Designing a minibinder against PhoU

The target is PhoU from Treponema, an accessory protein of the phosphate-specific transport system. Its binding site is a helical surface with an adjoining loop.

Target sequence: MRSKFDNQLKELNDALVFLGSECEDCLTYAMQALVTGQKEMIERAMECEKNTDVKKREIQAMCMRLLQQQQPVAGDLRVISAALRMIIDMERIGDQGSDIAEISNHIDFTKNEYNKLITQMADITIKMLNTAVSSFVRRDTELAATVEKMDDEVDELFLKEKNILVDMMGSGEKTDRKTAEQTLEVLMIAKYFERIGDHTVNIAHSVKTMLNDGKTA

Starting design, a 63-residue minibinder: MSEEERQALEKQYEDYKEVFEHFKQDYNDLDDDEDNRLEKEILKILQPITKQWMINTKIKLSQ

The two are predicted to dock like this:
């Protein structure tokens, strides 16, 4: 019975890794859609987001079954609790990735140099997500702690992008409607990446809470 | 029951109590915000489950 339970915990761990990789792929395809304008990349991001929804529900069901079976030790409870909380943030990351991909239908992302800040935000948030999931798998508190520091950089890039866009709109030059609409959509994309950073910080916090209650020394 | 078995059960009880109190504290620390609704629901489910396991362990200690 205990070996069956341990196998189920391993399956839970593997499912979380898969969900994390689907979220990373969703963000990657969303950025490829923005940079290349290829409609296929939008469809791939949408497929990844659909897969995140399915996998989240599977993990939730796995966690509920583990809670109803043989009485787990307190350390296993911390893992199950962390998994249940992490998948909320991961699904939100997938949702926001697909929203970013959809915006690519309506903008010419490659025309403006300041859109490179968004590419930097995307690269950092994808790395943050990978780091947060890796910290769970490796039970590594120190690795989890680095995610918050990476998020500070994302937040700085967001404010820089916002200030550039605000300065452009406030310059006193006339802005046609299409340019104004694209500027707002670029700001929305930047805001989505800032929120994705926040969600990955929540994931890392769930890992740290799990490990601070455990005996890992 | 041996002294080693008793000490293991006492540690198990204290570990569950600590986890229960953390779930309760996390629930109370989260604002009643729509963004927190699902997390609060999870913590609300985990509290009585963990408390029942505390009780089960304490019953074993009384035997």
């Amino acid at each position: 019975m205990r070996s069956k339970f341990d196998n189920q915990l391993k399956e839970l761990n593997d499912a979380l890794v898969f969900l994390g990789s689907e979220c990373e792929d969703c963000l990657t395809y969303a950025m490829q859609a923005l940079v290349t304008g290829q409609k296929e990349m939008i469809e791939r991001a949408m497929e990844c987001e659909k897969n995140t929804d399915v996998k989240k529900r599977e993990i939730q069901a796995m966690c509920m079954r583990l809670l109803q079976q043989q009485q787990p030790v307190a350390g296993d409870l911390r893992v199950i609790s962390a998994a249940l909380r992490m998948i909320i943030d991961m699904e939100r990351i997938g949702d926001q990735g697909s929203d970013i991909a959809e915006i690519s239908n309506h903008i010419d992302f490659t025309k403006n140099e300041y859109n490179k800040l968004i590419t930097q935000m995307a690269d950092i948030t994808i790395k943050m997500l990978n780091t947060a999931v890796s910290s769970f798998v490796r039970r590594d508190t120190e690795l989890a702690a680095t995610v918050e520091k990476m998020d500070d950089e994302v937040d700085e890039l967001f404010l820089k992008e916002k200030n550039i866009l605000v300065d452009m709109m406030g310059s006193g030059e006339k802005t046609d409607r299409k340019t104004a609409e694209q500027t707002l959509e670029v700001l929305m994309i930047a805001k989505y990446f800032e929120r994705i950073g926040d969600h990955t910080v929540n994931i890392a916090h769930s890992v740290k809470t799990m490990l601070n209650d455990g005996k890992t020394a | 029951m041996s002294e080693e078995e008793r000490q293991a059960l006492e540690k198990q009880y204290e570990d569950y109590k600590e986890v229960f109190e953390h779930f309760k504290q996390d629930y109370n620390d989260l604002d009643d915000d729509e963004d927190n609704r699902l997390e609060k629901e999870i913590l609300k489910i985990l509290q009585p489950i963990t408390k029942q396991w505390m009780i089960n362990t304490k019953i074993k200690l009384s035997q």

On the target, the loop supplies Gln71, Pro72 and Val73. The helices supply nonpolar residues such as Leu67, Ala74, Leu77, Leu84 and Ile88, and charged ones such as Lys56, Arg78, Arg85 and Glu91. Every structure and outcome here is computed, and none is measured.

Problem 1. Binder Asp26, in the first helix, rests against target Arg85 and forms a salt bridge with it. Is Asp26Tyr predicted to be better, worse or a tie?

Solution. Far worse. The variant cannot be placed reliably on the target. Losing the charge pairing probably matters, as may the ring's bulk.

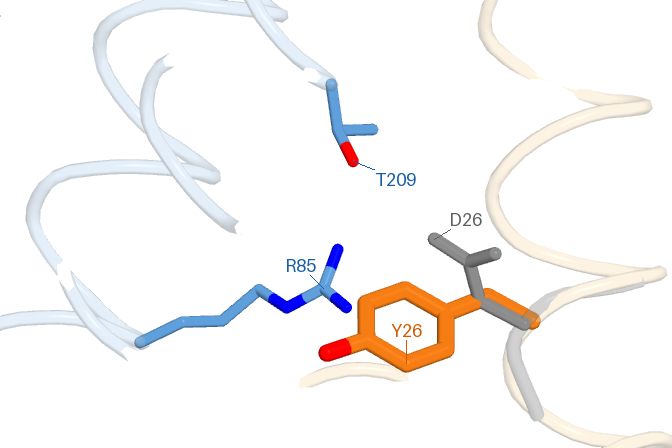
Asp26Tyr laid onto the earlier pose near target Arg85 and Thr209, with the old side chain gray, the new one orange and target residues blue. Each close-up shows one of several predicted models, with close polar atoms joined by dashes; only those that persist from model to model count as bonds in the text.

Problem 2. Binder Tyr16, also in the first helix, hydrogen-bonds to target Gln71 and the Pro72 backbone and touches Ala74 and Leu77. Is any binding penalty predicted from Tyr16Asp?

Solution. Yes, a large one. No dependable bound structure emerges, presumably because a short, charged side chain cannot cover this nonpolar patch.

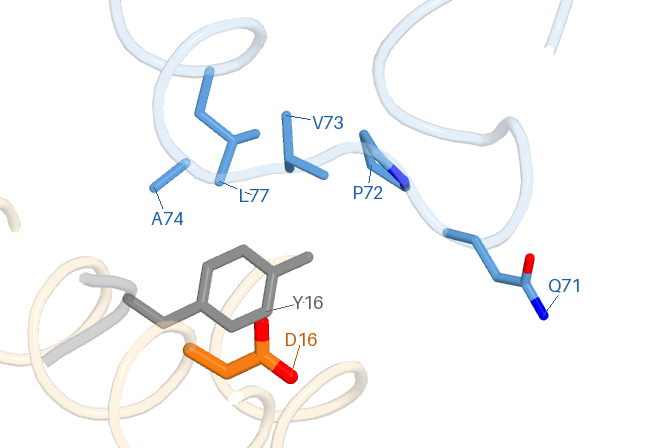
Tyr16Asp with target Gln71, Pro72, Ala74 and Leu77.

Problem 3. Binder Ile42, in the second helix, lies against target Leu84 and Ile88. How is Ile42Val expected to bind compared with the start?

Solution. Much more weakly. Its position on the target is uncertain, but valine, a carbon smaller, may leave a gap in the packing.

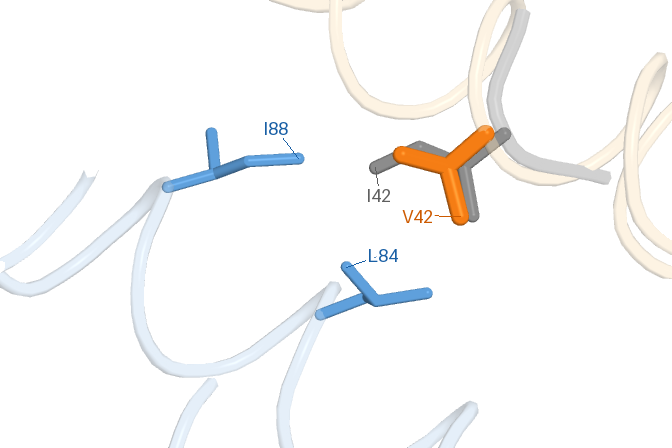
Ile42Val with target Leu84 and Ile88.

Problem 4. Ile42Phe replaces the same isoleucine, beside target Leu84 and Ile88, with an aromatic residue. Is the binder predicted to attach better?

Solution. No, far less well. Again the modelled complex is unreliable. The rigid ring may be too large for the space.

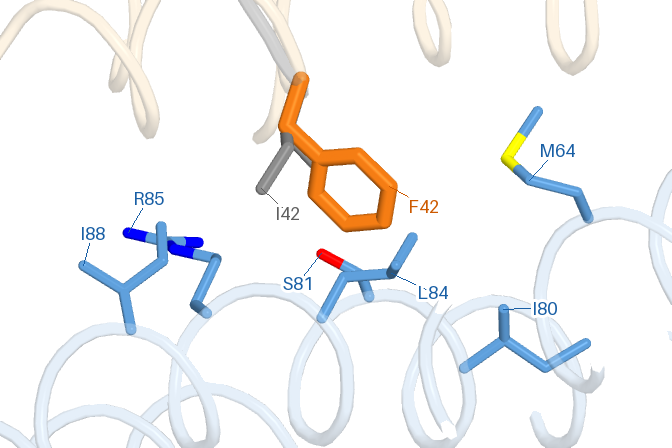
Ile42Phe laid onto the earlier pose near target Met64, Leu84, Arg85 and Ile88.

Problem 5. Binder Leu38, in the second helix, touches target Ile88. Should Leu38Glu have priority when choosing binders to make?

Solution. Yes, predicted binding rises greatly, and this variant becomes the working design, the reference for further mutations. Glutamate still touches target Ile88 and adds a salt bridge to Lys56 and a hydrogen bond to Gln60. These apparently outweigh repulsion from nearby Glu91.

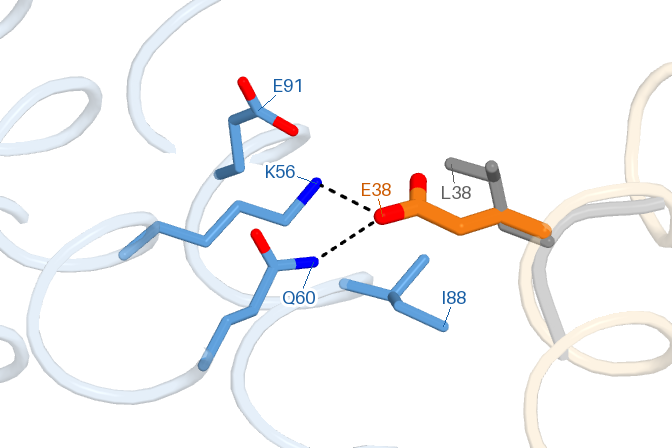
Leu38Glu with target Lys56, Gln60, Ile88 and Glu91.

Problem 6. Binder His22, in the first helix, touches and hydrogen-bonds to target Asp213. Is the prediction for His22Glu better, worse or a tie?

Solution. Better, and the mutation is kept. Glutamate trades target Asp213 for a salt bridge with Arg78, the likely source of the gain. Elsewhere, binder Tyr16, Val19 and Ile49 gain nonpolar contacts, while binder Trp53 loses touch with target Leu77.

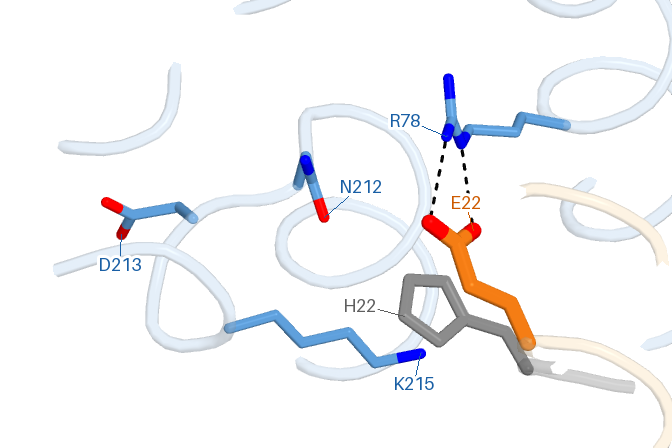
His22Glu with target Arg78 and Asp213.

Problem 7. Binder Glu5, early in the first helix, has no lasting contact with the target. Does Glu5Leu carry any predicted penalty?

Solution. None to speak of, and no bonus either, so Glu5 stays. Leucine also makes no lasting contact, suggesting that this position lies outside the interface.

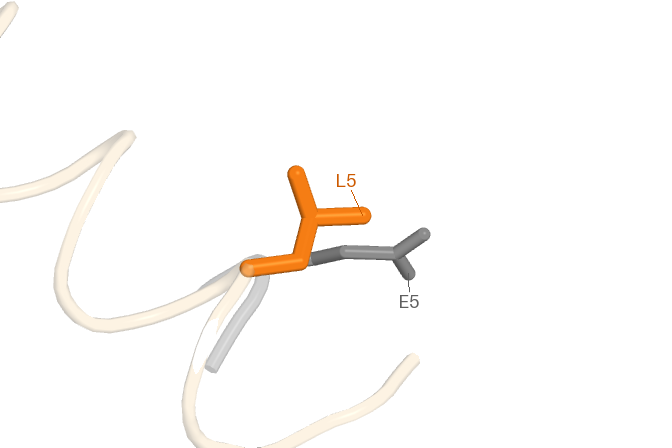
Glu5Leu, with no target residue close enough to draw.

Problem 8. In the working design, binder Glu38 pairs with target Lys56 and touches Ile88, close to Glu91. How does modelled binding change with Glu38Asp?

Solution. It weakens, so Glu38 stays. Aspartate touches target Ile88 but loses the Lys56 salt bridge, and binder Asp26 loses its packing against target Arg85. The charge seems to need glutamate's longer reach.

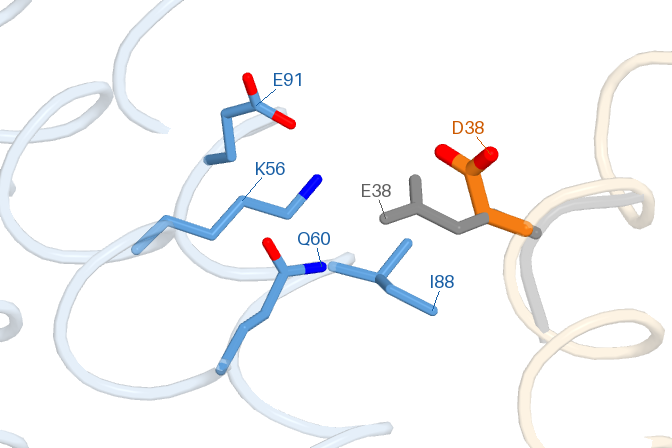
Glu38Asp with target Lys56, Gln60, Ile88 and Glu91.

Problem 9. Binder Trp53, in the second helix, leans on target Gln71 and Pro72. After Trp53Tyr, is the binder expected to attach better?

Solution. Yes, and the mutation joins the working design. Tyrosine keeps those contacts, reaches target Leu77 and hydrogen-bonds to the Leu67 backbone. Binder Asn56 also gains a hydrogen bond to target Gln71. The smaller, hydroxyl-tipped ring probably fits better beside the loop.

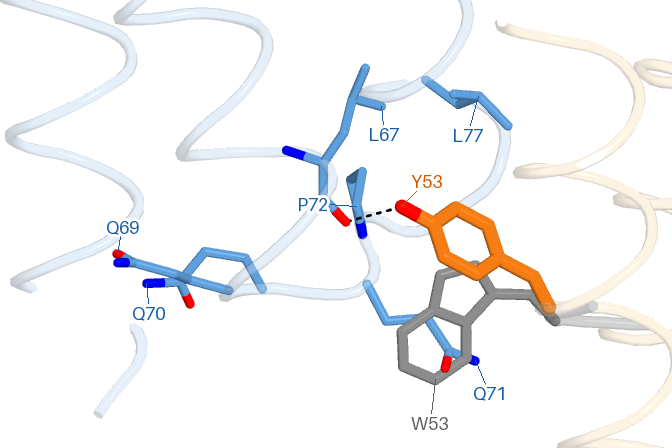
Trp53Tyr with target Leu67, Gln71, Pro72 and Leu77.

Problem 10. Binder Tyr16 now covers target Pro72, Val73, Ala74 and Leu77 and hydrogen-bonds to the Pro72 backbone. Does Tyr16Trp deserve priority?

Solution. No, predicted binding falls. Tryptophan covers the same residues without the hydrogen bond. Binder Val19, Thr50 and Tyr53 lose some packing, although Glu39 gains some. The missing hydroxyl and the larger ring may both contribute.

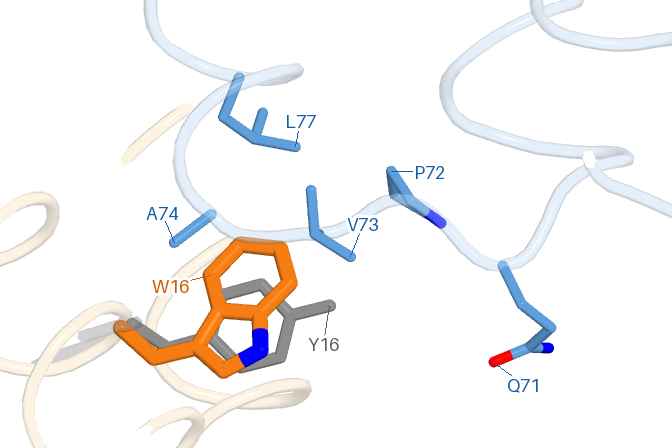
Tyr16Trp with target Pro72, Val73, Ala74 and Leu77.

Problem 11. Binder Ile42 now sits against target Leu84. Is Ile42Leu computed to be better, worse or a tie?

Solution. Roughly a tie, so Ile42 stays. Leucine touches target Leu84 and Arg85, while binder Leu43 and Leu46 give up some packing. Unlike valine and phenylalanine, which were tried in the starting design, leucine matches isoleucine's size, which may explain the tolerance.

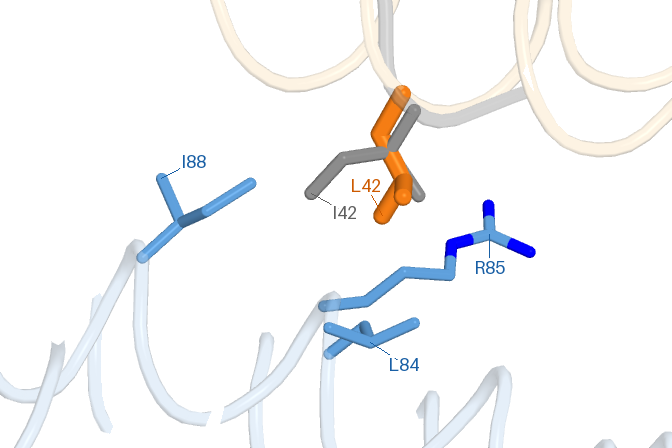
Ile42Leu with target Leu84, Arg85 and Ile88.

Problem 12. Binder Glu18, in the first helix, forms a salt bridge with target Arg78. Is any binding penalty expected from Glu18Asp?

Solution. Essentially none, nor any bonus, and the working design stands. Aspartate only grazes target Arg78. Binder Glu22 also pairs with that arginine, perhaps making the lost bridge dispensable.

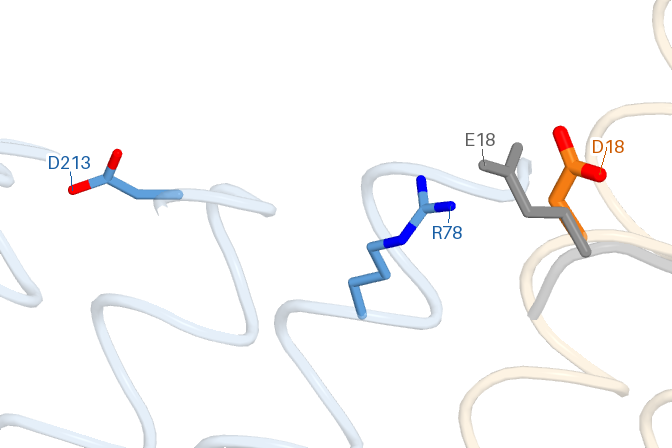
Glu18Asp with target Arg78 and Asp213.

Problem 13. Binder Tyr16 still hydrogen-bonds to the target loop and covers Pro72, Val73, Ala74 and Leu77. How is Tyr16Ala predicted to bind compared with the working design?

Solution. Far more weakly. Alanine scarcely reaches target Ala74, and binder Tyr53 and Asn56 lose their hydrogen bonds to the target. Tyr16 therefore seems both to grip the loop and to steady neighboring contacts.

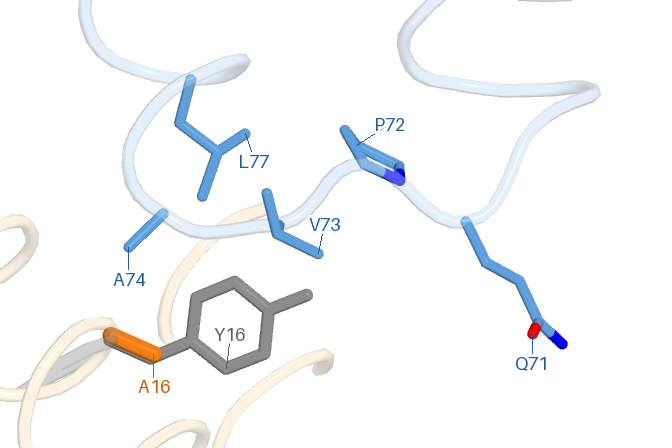
Tyr16Ala with target Pro72, Val73, Ala74 and Leu77.

Problem 14. Binder Glu22 pairs with target Arg78. Does Glu22Asp make the modelled binder attach better?

Solution. No, about as before, so Glu22 stays. Aspartate keeps the salt bridge, although binder Glu18 loses its own. Charge appears to matter more than length here.

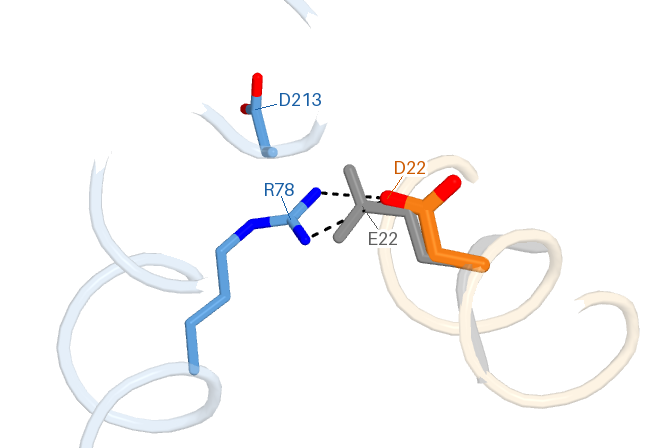
Glu22Asp with target Arg78 and Asp213.

Problem 15. Glu18Lys reverses the charge of binder Glu18, which pairs with target Arg78. Should it be prioritized?

Solution. There is no particular reason to, as predicted binding is about unchanged, and Glu18 stays. Lysine hardly contacts target Arg78, again suggesting that binder Glu22 suffices.

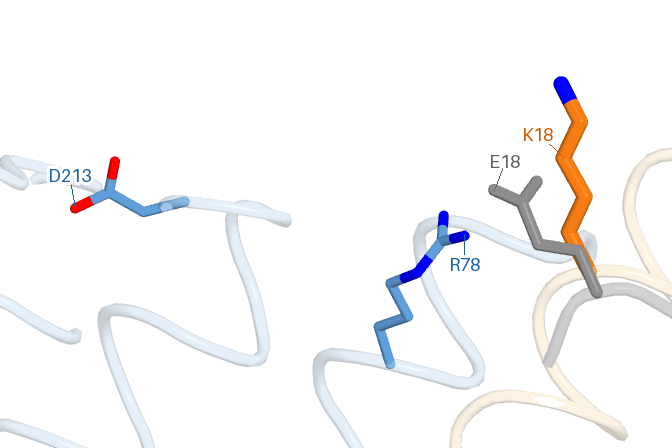
Glu18Lys with target Arg78 and Asp213.

Problem 16. Binder Gln12, in the first helix, just brushes target Gln71. Is Gln12His predicted to be better, worse or a tie?

Solution. About a tie, so Gln12 stays. Histidine makes only glancing contact with target Val73, probably too peripheral to matter.

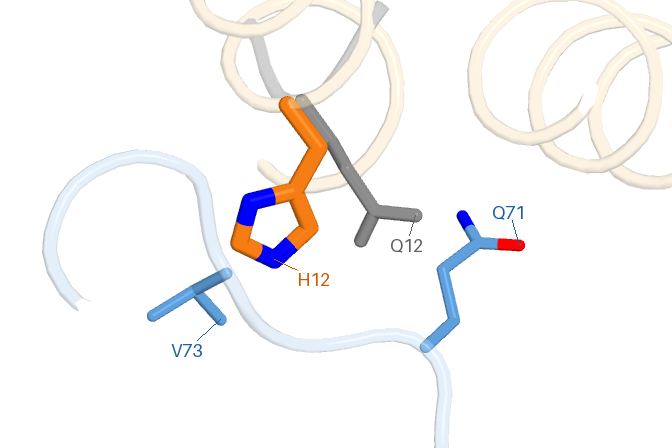
Gln12His with target Gln71 and Val73.

The best design overall carries His22Glu/Leu38Glu/Trp53Tyr and is predicted to bind far better than the start, with a confidently modelled interface.

Final sequence: MSEEERQALEKQYEDYKEVFEEFKQDYNDLDDDEDNREEKEILKILQPITKQYMINTKIKLSQ

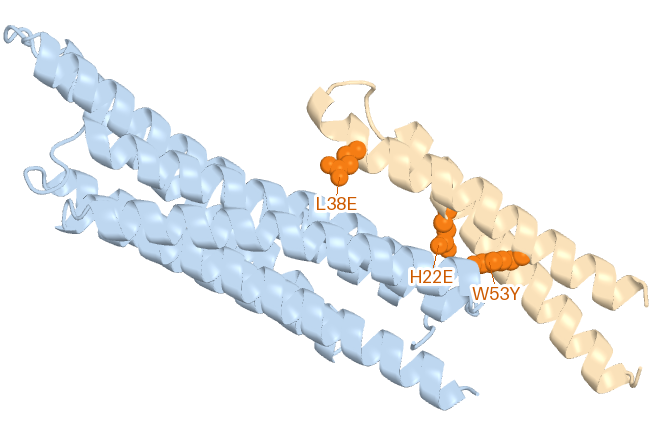
The final complex, with the target pale blue, the binder pale orange and the side chains that differ from the start as orange spheres.

Against PhoU, the predictions favor tyrosines at binder positions 16 and 53, where the rings pack around target Pro72 and Leu77 and hydrogen bonds reach the target backbone. They favor isoleucine or leucine at 42, against target Leu84. They also favor acidic side chains facing the target's positive charges: glutamate or aspartate at 22 for Arg78, aspartate at 26 for Arg85, and the longer glutamate at 38 for Lys56. Binder Val19, Phe23, Leu43, Leu46, Ile49 and Thr50 add packing but are untested, while positions 5, 12 and 18 tolerate the mutations tried. The predictions argue against aspartate, alanine or tryptophan at 16, tyrosine at 26, aspartate at 38, and valine or phenylalanine at 42.